The target is the putative eukaryotic translation initiation factor SUI1.

Target sequence: MFFGFDTEGIKDPFKQIGSVDNGSSASRIVHIRNHQRNGRKSVTTVQGLEESLDLKKMVRALKKEFSCNGTIIAHAEHGSIIQLQGDKRQDVVKFLEREKLVTPDQIRIHGA

Starting nanobody, numbered sequentially along the chain: EVQLVESGGGLVQAGGSLRLSCVASGINVSENYLAWYRQPPGNERDWVATIFLDYINYADSVKGRFTVSRDNAKNTLYLQMNSLEPEDTATYYCWDSNNQIWGQGTLVTVSS

Predicted starting complex, target first:
């Protein structure tokens, strides 16, 4: 229970103020974004995956399982970014959690 | 403003059942990546279950005993907990990935 530690007025009982660690690490968050191209077309990006992962194998599996196009965009600062055709946010979440590649608290969904 | 308010916690005997509620405002429970977590006394927060669109996943320790559901008309996420064990004693929290917001928590105590 953490009360009185919220310095920004945000209601977050797990916000840590250095003296009590709730086990959360914000060092790596996997961002899953939906980028709307036009009214019905979109692209899903997955950013922040651990550099040691075989992303080529992952993209191949995602494309086969979800019947979509996909590619990898290499970025020096942000690492490799997976790009999938369509709104594949649900499919990516399913894959990452099923394969135990991230914990659910490491996932941040963006979109709309 | 996004807000999550849990309720339904209490004292229950082992083998009993409880249903937790998480009433949301500022989001639609049908659209967001939502989860239940729990924090046993003196321990780290543990993931319990995730729901995102048609995808639902459970921690192994609760599979077959806990069920996540939602009522879109009431904008409410539920956790039905059956066959409760003393090890299920914890403060239960709902979480919204899209906004990175936690509820205040509701305490569940399971007595032997």
């Amino acid at each position: 229970m953490f009360f009185g530690f919220d310095t920004e007025g945000i209601k977050d009982p797990f916000k840590q103020i250095g003296s009590v660690d709730n086990g959360s690490s914000a060092s790596r968050i996997v961002h899953i974004r939906n980028h709307q191209r036009n009214g019905r077309k979109s692209v899903t990006t997955v950013q922040g995956l651990e550099e040691s992962l075989d992303l080529k194998k992952m993209v191949r599996a995602l494309k086969k399982e979800f019947s979509c196009n996909g590619t990898i965009i290499a970025h020096a600062e942000h690492g490799s970014i997976i790009q999938l055709q369509g709104d594949k946010r649900q499919d990516v979440v399913k894959f990452l959690e099923r394969e135990k590649l991230v914990t659910p608290d490491q996932i941040r969904i963006h979109g709309a | 403003e996004v807000q999550l308010v849990e309720s339904g916690g209490g004292l229950v005997q082992a083998g009993g059942s409880l249903r937790l509620s998480c009433v949301a405002s500022g989001i639609n429970v049908s659209e967001n990546y939502l989860a239940w977590y729990r924090q046993p006394p003196g321990n780290e927060r543990d993931w319990v279950a995730t729901i995102f669109l048609d995808y639902i996943n459970y921690a192994d320790s609760v599979k077959g005993r806990f069920t996540v559901s939602r009522d879109n008309a009431k904008n409410t996420l539920y956790l039905q907990m059956n066959s409760l064990e003393p090890e299920d004693t914890a403060t239960y929290y709902c979480w919204d990935s899209n906004n990175q917001i936690w509820g205040q928590g509701t305490l569940v105590t399971v007595s032997s």

All structures and outcomes here are computed predictions, untested by experiment.

## Trial 1: Y33→F

Problem: Binder Y33, in CDR1, lies against target V93, I107 and I109 and hydrogen-bonds to target E97. True or false: Y33→F changes predicted binding very little.

Solution: False; it improves, and the change is kept. F33 gives up the hydrogen bond but adds target P104 to its contacts. Binder Y37, T50 and N98 gain hydrogen bonds to target D105, E97 and R108, respectively. The ring probably matters more than the hydroxyl on this nonpolar patch.

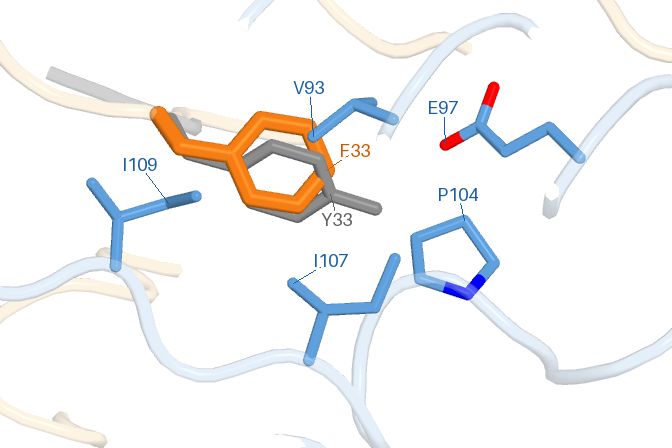
Y33→F beside target V93, E97, P104, I107 and I109, with the old side chain gray, the new one orange and the target blue. The close-ups each come from a single predicted structure, whose polar contacts are dashed; the text counts only contacts that most of the models share.

## Trial 2: F52→Q

Problem: Binder F52, in CDR2, rests on target R89, Q90, V93 and I109. Does F52→Q weaken or strengthen the predicted association?

Solution: It weakens it greatly, leaving no reliable placement for the binder. Glutamine probably cannot replace the ring's broad nonpolar surface.

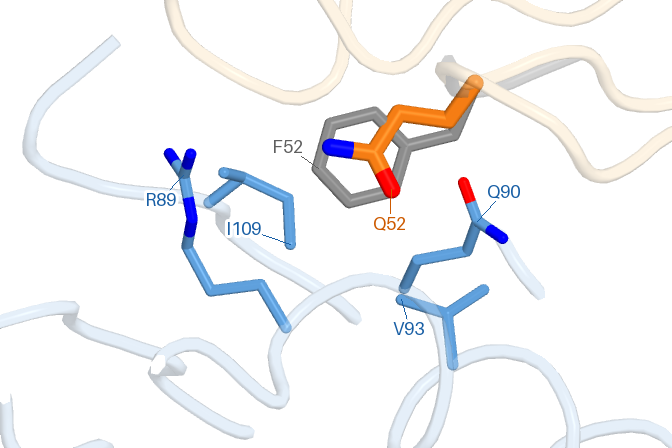
F52→Q overlaid on the earlier pose, near target R89, Q90, V93 and I109.

## Trial 3: F52→N and S97→W

Problem: Binder F52 covers target V93 and its neighbours, while binder S97, in CDR3, hydrogen-bonds to the backbone of target I107 and I109. Should F52→N with S97→W bind better or worse than the best design so far?

Solution: Far worse, by prediction, and the pose is uncertain. Losing the ring or crowding the target strand could each be responsible.

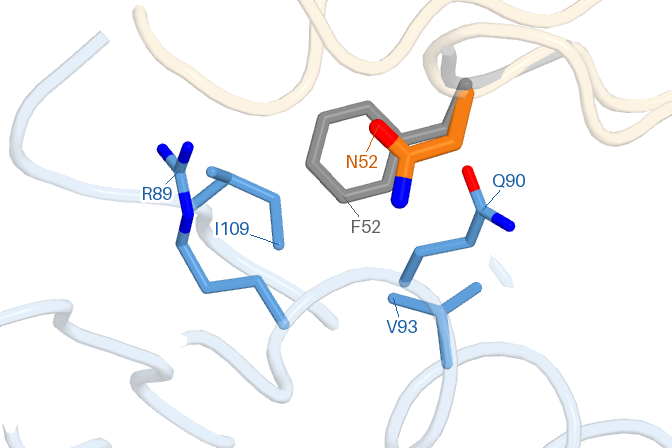
F52→N overlaid on the earlier pose, near target R89, Q90, V93 and I109.

## Trial 4: N98→D

Problem: Binder N98, in CDR3, touches target I109 and makes a backbone hydrogen bond to target R108. Is N98→D a gain or a loss for predicted binding?

Solution: Seemingly a large loss, with no dependable pose. Despite the nearby arginine, a charge may be costly against nonpolar I109.

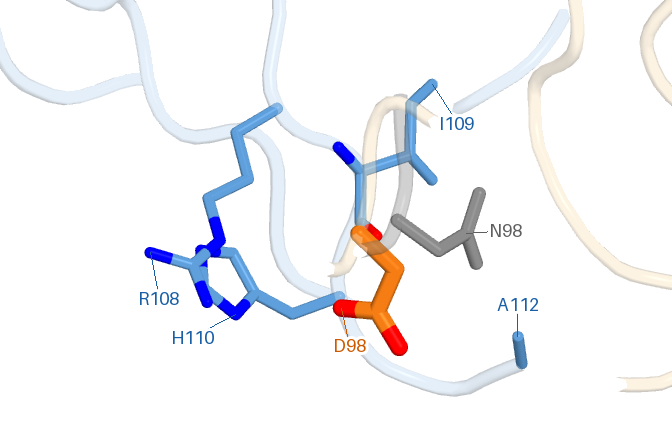
N98→D near target R108, I109, H110 and A112.

## Trial 5: F52→E

Problem: Binder F52 spans target R89, Q90, V93 and I109. True or false: F52→E makes little difference to predicted binding.

Solution: False; it deteriorates sharply, and no convincing complex emerges. Any attraction to target R89 apparently cannot make up for the lost nonpolar contact.

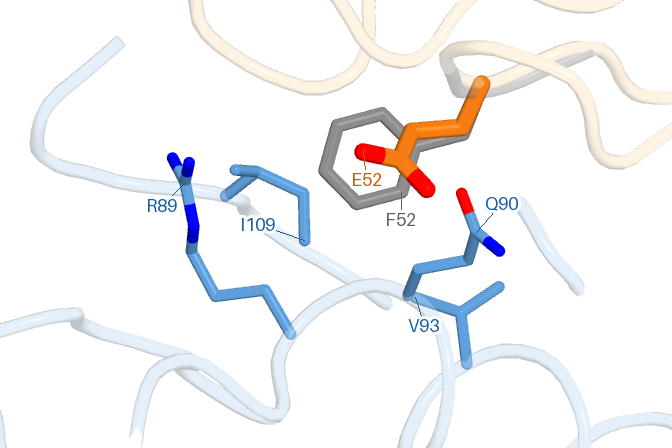
F52→E overlaid on the earlier pose, near target R89, Q90, V93 and I109.

## Trial 6: L53→E

Problem: Binder L53, in CDR2, leans on target Q90. Does L53→E weaken or strengthen the modelled association?

Solution: It does neither, and L53 stays. E53 hydrogen-bonds to Q90, whose bond to the binder backbone shifts from D54 to F52. One modest contact seems to replace another.

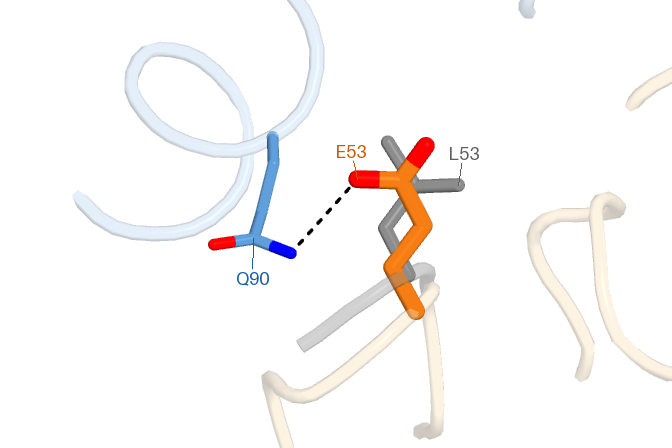
L53→E beside target Q90.

## Trial 7: D54→S and N57→H

Problem: In CDR2, binder D54 hydrogen-bonds through its backbone to target Q90, and binder N57 hydrogen-bonds to target E97. Is D54→S with N57→H expected to bind better or worse?

Solution: Much worse; the modelled pose becomes unreliable. The loop's shape or its link to E97 may suffer, but the two changes cannot be separated.

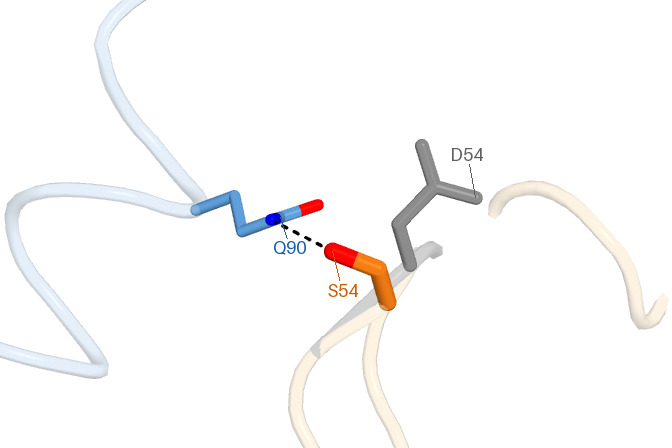
D54→S beside target Q90.

## Trial 8: F52→N and S97→K

Problem: Binder F52 sits on target R89, Q90, V93 and I109, and binder S97 bonds to the backbone of target I107 and I109. Is F52→N with S97→K a predicted gain or loss?

Solution: Seemingly a heavy loss, without a trustworthy pose. Other polar replacements of F52 fare as badly alone, so this says little about lysine.

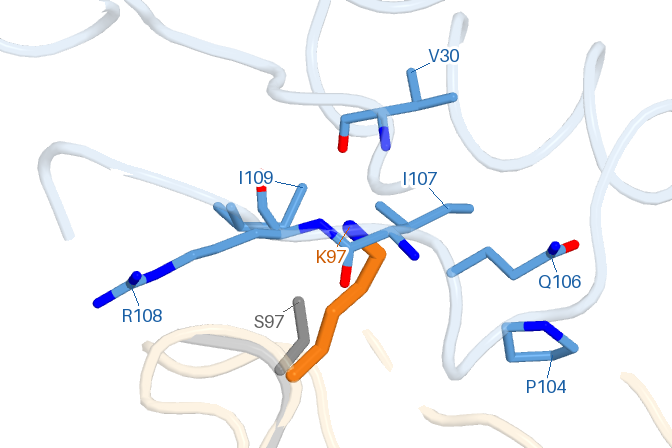
S97→K overlaid on the earlier pose, near target V30, P104, Q106, I107, R108 and I109.

## Trial 9: S97→Y

Problem: Binder S97 meets the target strand at the backbone of I107 and I109. True or false: S97→Y hardly alters predicted binding.

Solution: False; it falls steeply, and the binder's position is uncertain. With F52 intact, this suggests that position 97 lacks room for a ring.

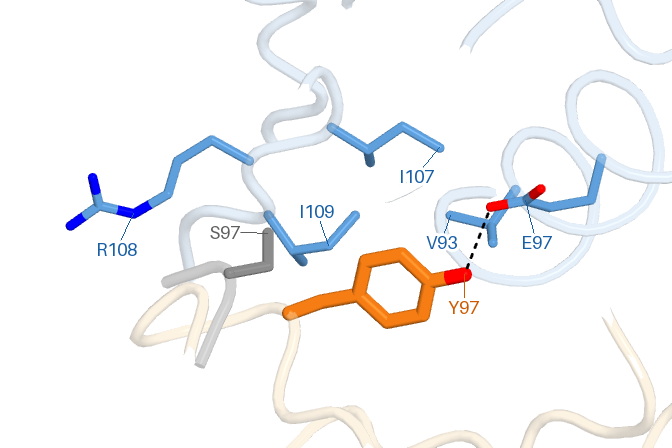
S97→Y near target V93, E97, I107, R108 and I109.

## Trial 10: S97→N

Problem: Binder S97 hydrogen-bonds to the main chain of target I107 and I109. Does S97→N weaken or strengthen the computed association?

Solution: It strengthens it, and N97 is carried forward alongside F33. Both bonds persist, and binder Y55 gains a backbone bond to target Q90. Binder Y37 loses its hold on target D105, as does binder T50 on target E97. Asparagine seems compact enough to fit, though these exchanges do not clearly explain the gain.

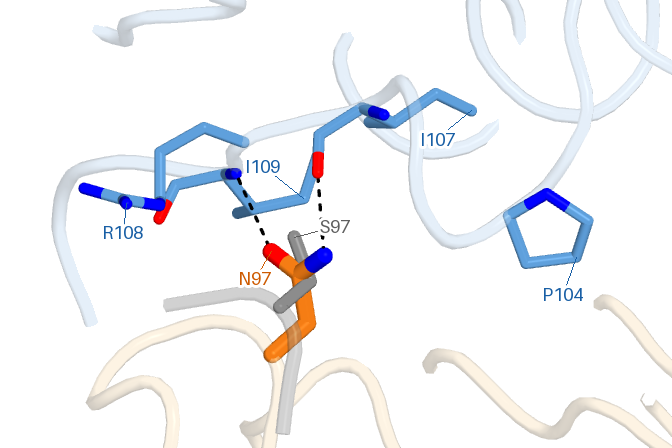
S97→N near target P104, I107, R108 and I109.

## Trial 11: Q100→M

Problem: Binder Q100, in CDR3, lies along target R108. Should Q100→M bind better or worse than the best design so far?

Solution: Worse; predicted binding drops. M100 still touches R108, but binder F33 loses contact with target P104. The arginine's charged tip may prefer a polar partner.

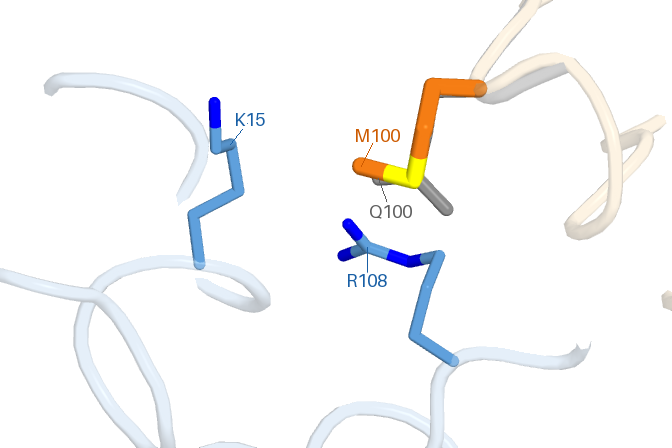
Q100→M near target K15 and R108, with the old binder overlaid on the new pose.

## Trial 12: N97→G

Problem: Binder N97 hydrogen-bonds to the backbone of target I107 and I109. Is N97→G a gain or a loss for modelled binding?

Solution: Seemingly neither, so N97 stays. Glycine bonds backbone to backbone with target I109, while binder Y37 and T50 recover their contacts with target D105 and E97. These may offset the missing side chain.

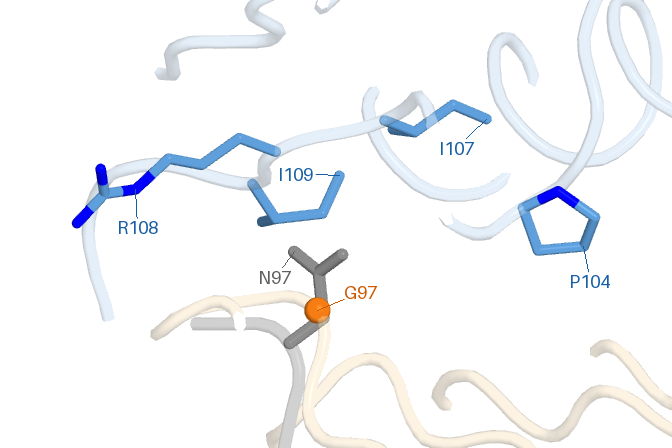
N97→G near target P104, I107, R108 and I109.

## Trial 13: F33→Y and Q100→E

Problem: Binder F33 now touches target V93, P104 and I109, and binder Q100 rests on target R108. True or false: F33→Y with Q100→E leaves predicted binding about the same.

Solution: False; it improves, and both changes are kept. E100 adds a salt bridge to R108. Y33 retains the ring's contacts, reaches target I107 and hydrogen-bonds to target E97, while binder N57 loses its bond to that glutamate. Binder N97 also bonds to the backbone of target P104. Charge pairing is a plausible contributor, but neither change is tested alone in this design.

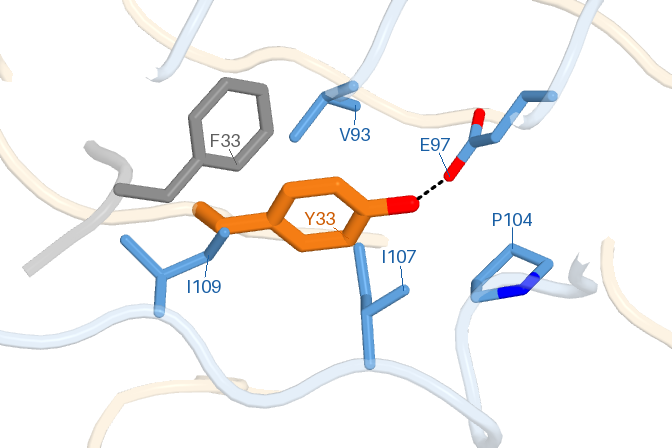
F33→Y near target V93, E97, P104, I107 and I109.

## Trial 14: Y55→F and N99→L

Problem: Binder Y55, in CDR2, covers target Q90, V93, K94 and E97, hydrogen-bonding to E97 and, through its backbone, to Q90. Binder N99, in CDR3, has no consistent target contact. Does Y55→F with N99→L weaken or strengthen the predicted association?

Solution: It weakens it greatly. F55 loses both bonds and its contact with Q90, and L99 makes no lasting contact. Binder F52, D54 and N98 lose contacts too, although binder A35 and Y37 gain some at target P104 and D105. The missing hydroxyl may matter, but leucine could also disturb CDR3.

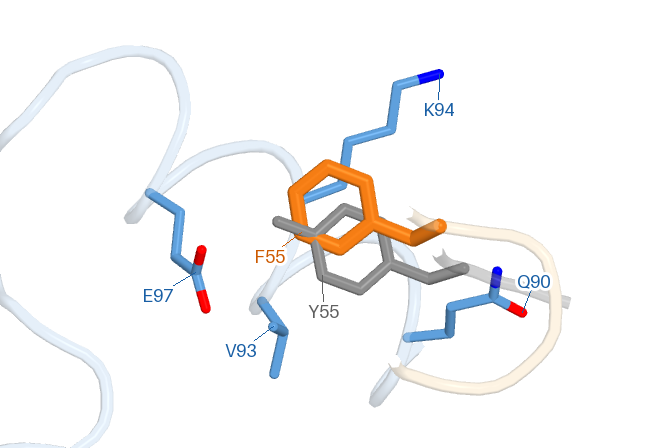
Y55→F near target Q90, V93, K94 and E97.

## Trial 15: N97→Q

Problem: Binder N97 now bonds to the backbone of target P104, I107 and I109. Is N97→Q expected to bind better or worse?

Solution: Far worse, with no credible modelled pose. One extra methylene probably overshoots a tight space that accepts glycine, serine and asparagine.

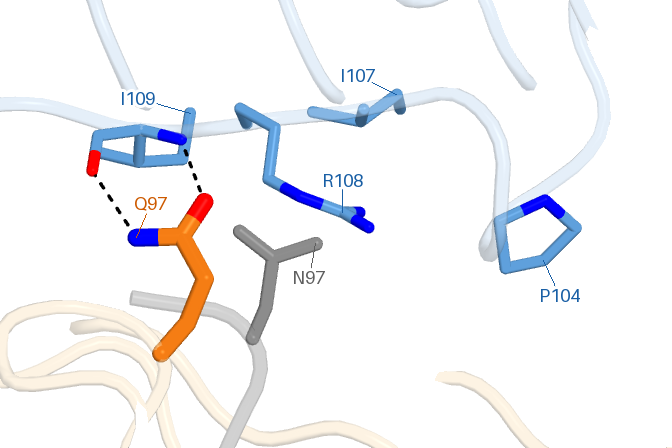
N97→Q near target P104, I107, R108 and I109.

## Trial 16: N98→Y

Problem: Binder N98 contacts target I109 and bonds through its backbone to target R108. Is N98→Y a predicted gain or loss?

Solution: Seemingly a large loss. The backbone bond survives, but the ring lies on target H110 instead of I109. Binder N57 regains its bond to target E97, while binder Y55 and N97 lose theirs to target Q90 and P104. Since aspartate also does poorly, this site may need a side chain that is both compact and neutral.

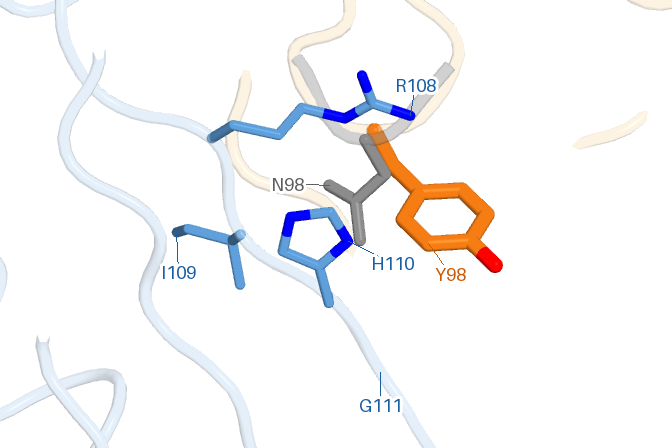
N98→Y near target R108, I109, H110 and G111.

## What the target wants

The best design overall comes from trial 13 and is predicted to bind far better than the start. With Y33 restored, its net changes are S97→N and Q100→E.

Final sequence: EVQLVESGGGLVQAGGSLRLSCVASGINVSENYLAWYRQPPGNERDWVATIFLDYINYADSVKGRFTVSRDNAKNTLYLQMNSLEPEDTATYYCWDNNNEIWGQGTLVTVSS

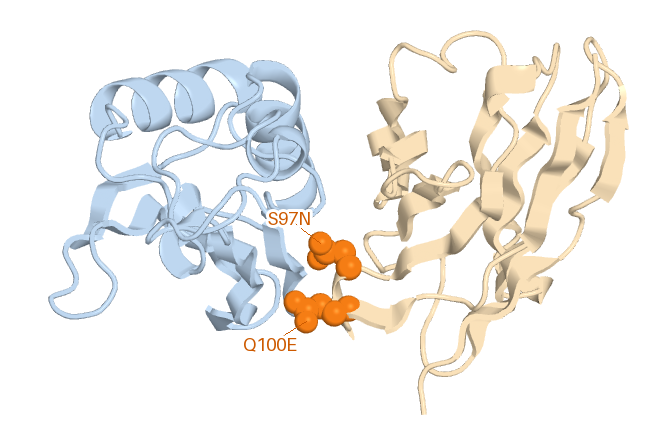
The final complex, with the target pale blue, the binder pale orange and the side chains that differ from the start as orange spheres.

The predictions favor aromatic cover for the nonpolar patch around target V93, P104, I107 and I109: tyrosine or phenylalanine at binder 33, phenylalanine at 52, and framework W47 and CDR3 W95 against P104. They also favor keeping binder Y55 against the target helix from Q90 to E97. Binder 53 accepts leucine or glutamate.

Along the target strand, they favor a small residue at binder 97, with asparagine and glycine about equal, and asparagine at 98. Glutamate at 100 pairs with target R108, though its benefit is seen only together with F33→Y.

They disfavor polar replacements at binder 52, long or bulky side chains at 97, aspartate or tyrosine at 98, and methionine at 100. D54→S with N57→H, and Y55→F with N99→L, are disfavored as pairs.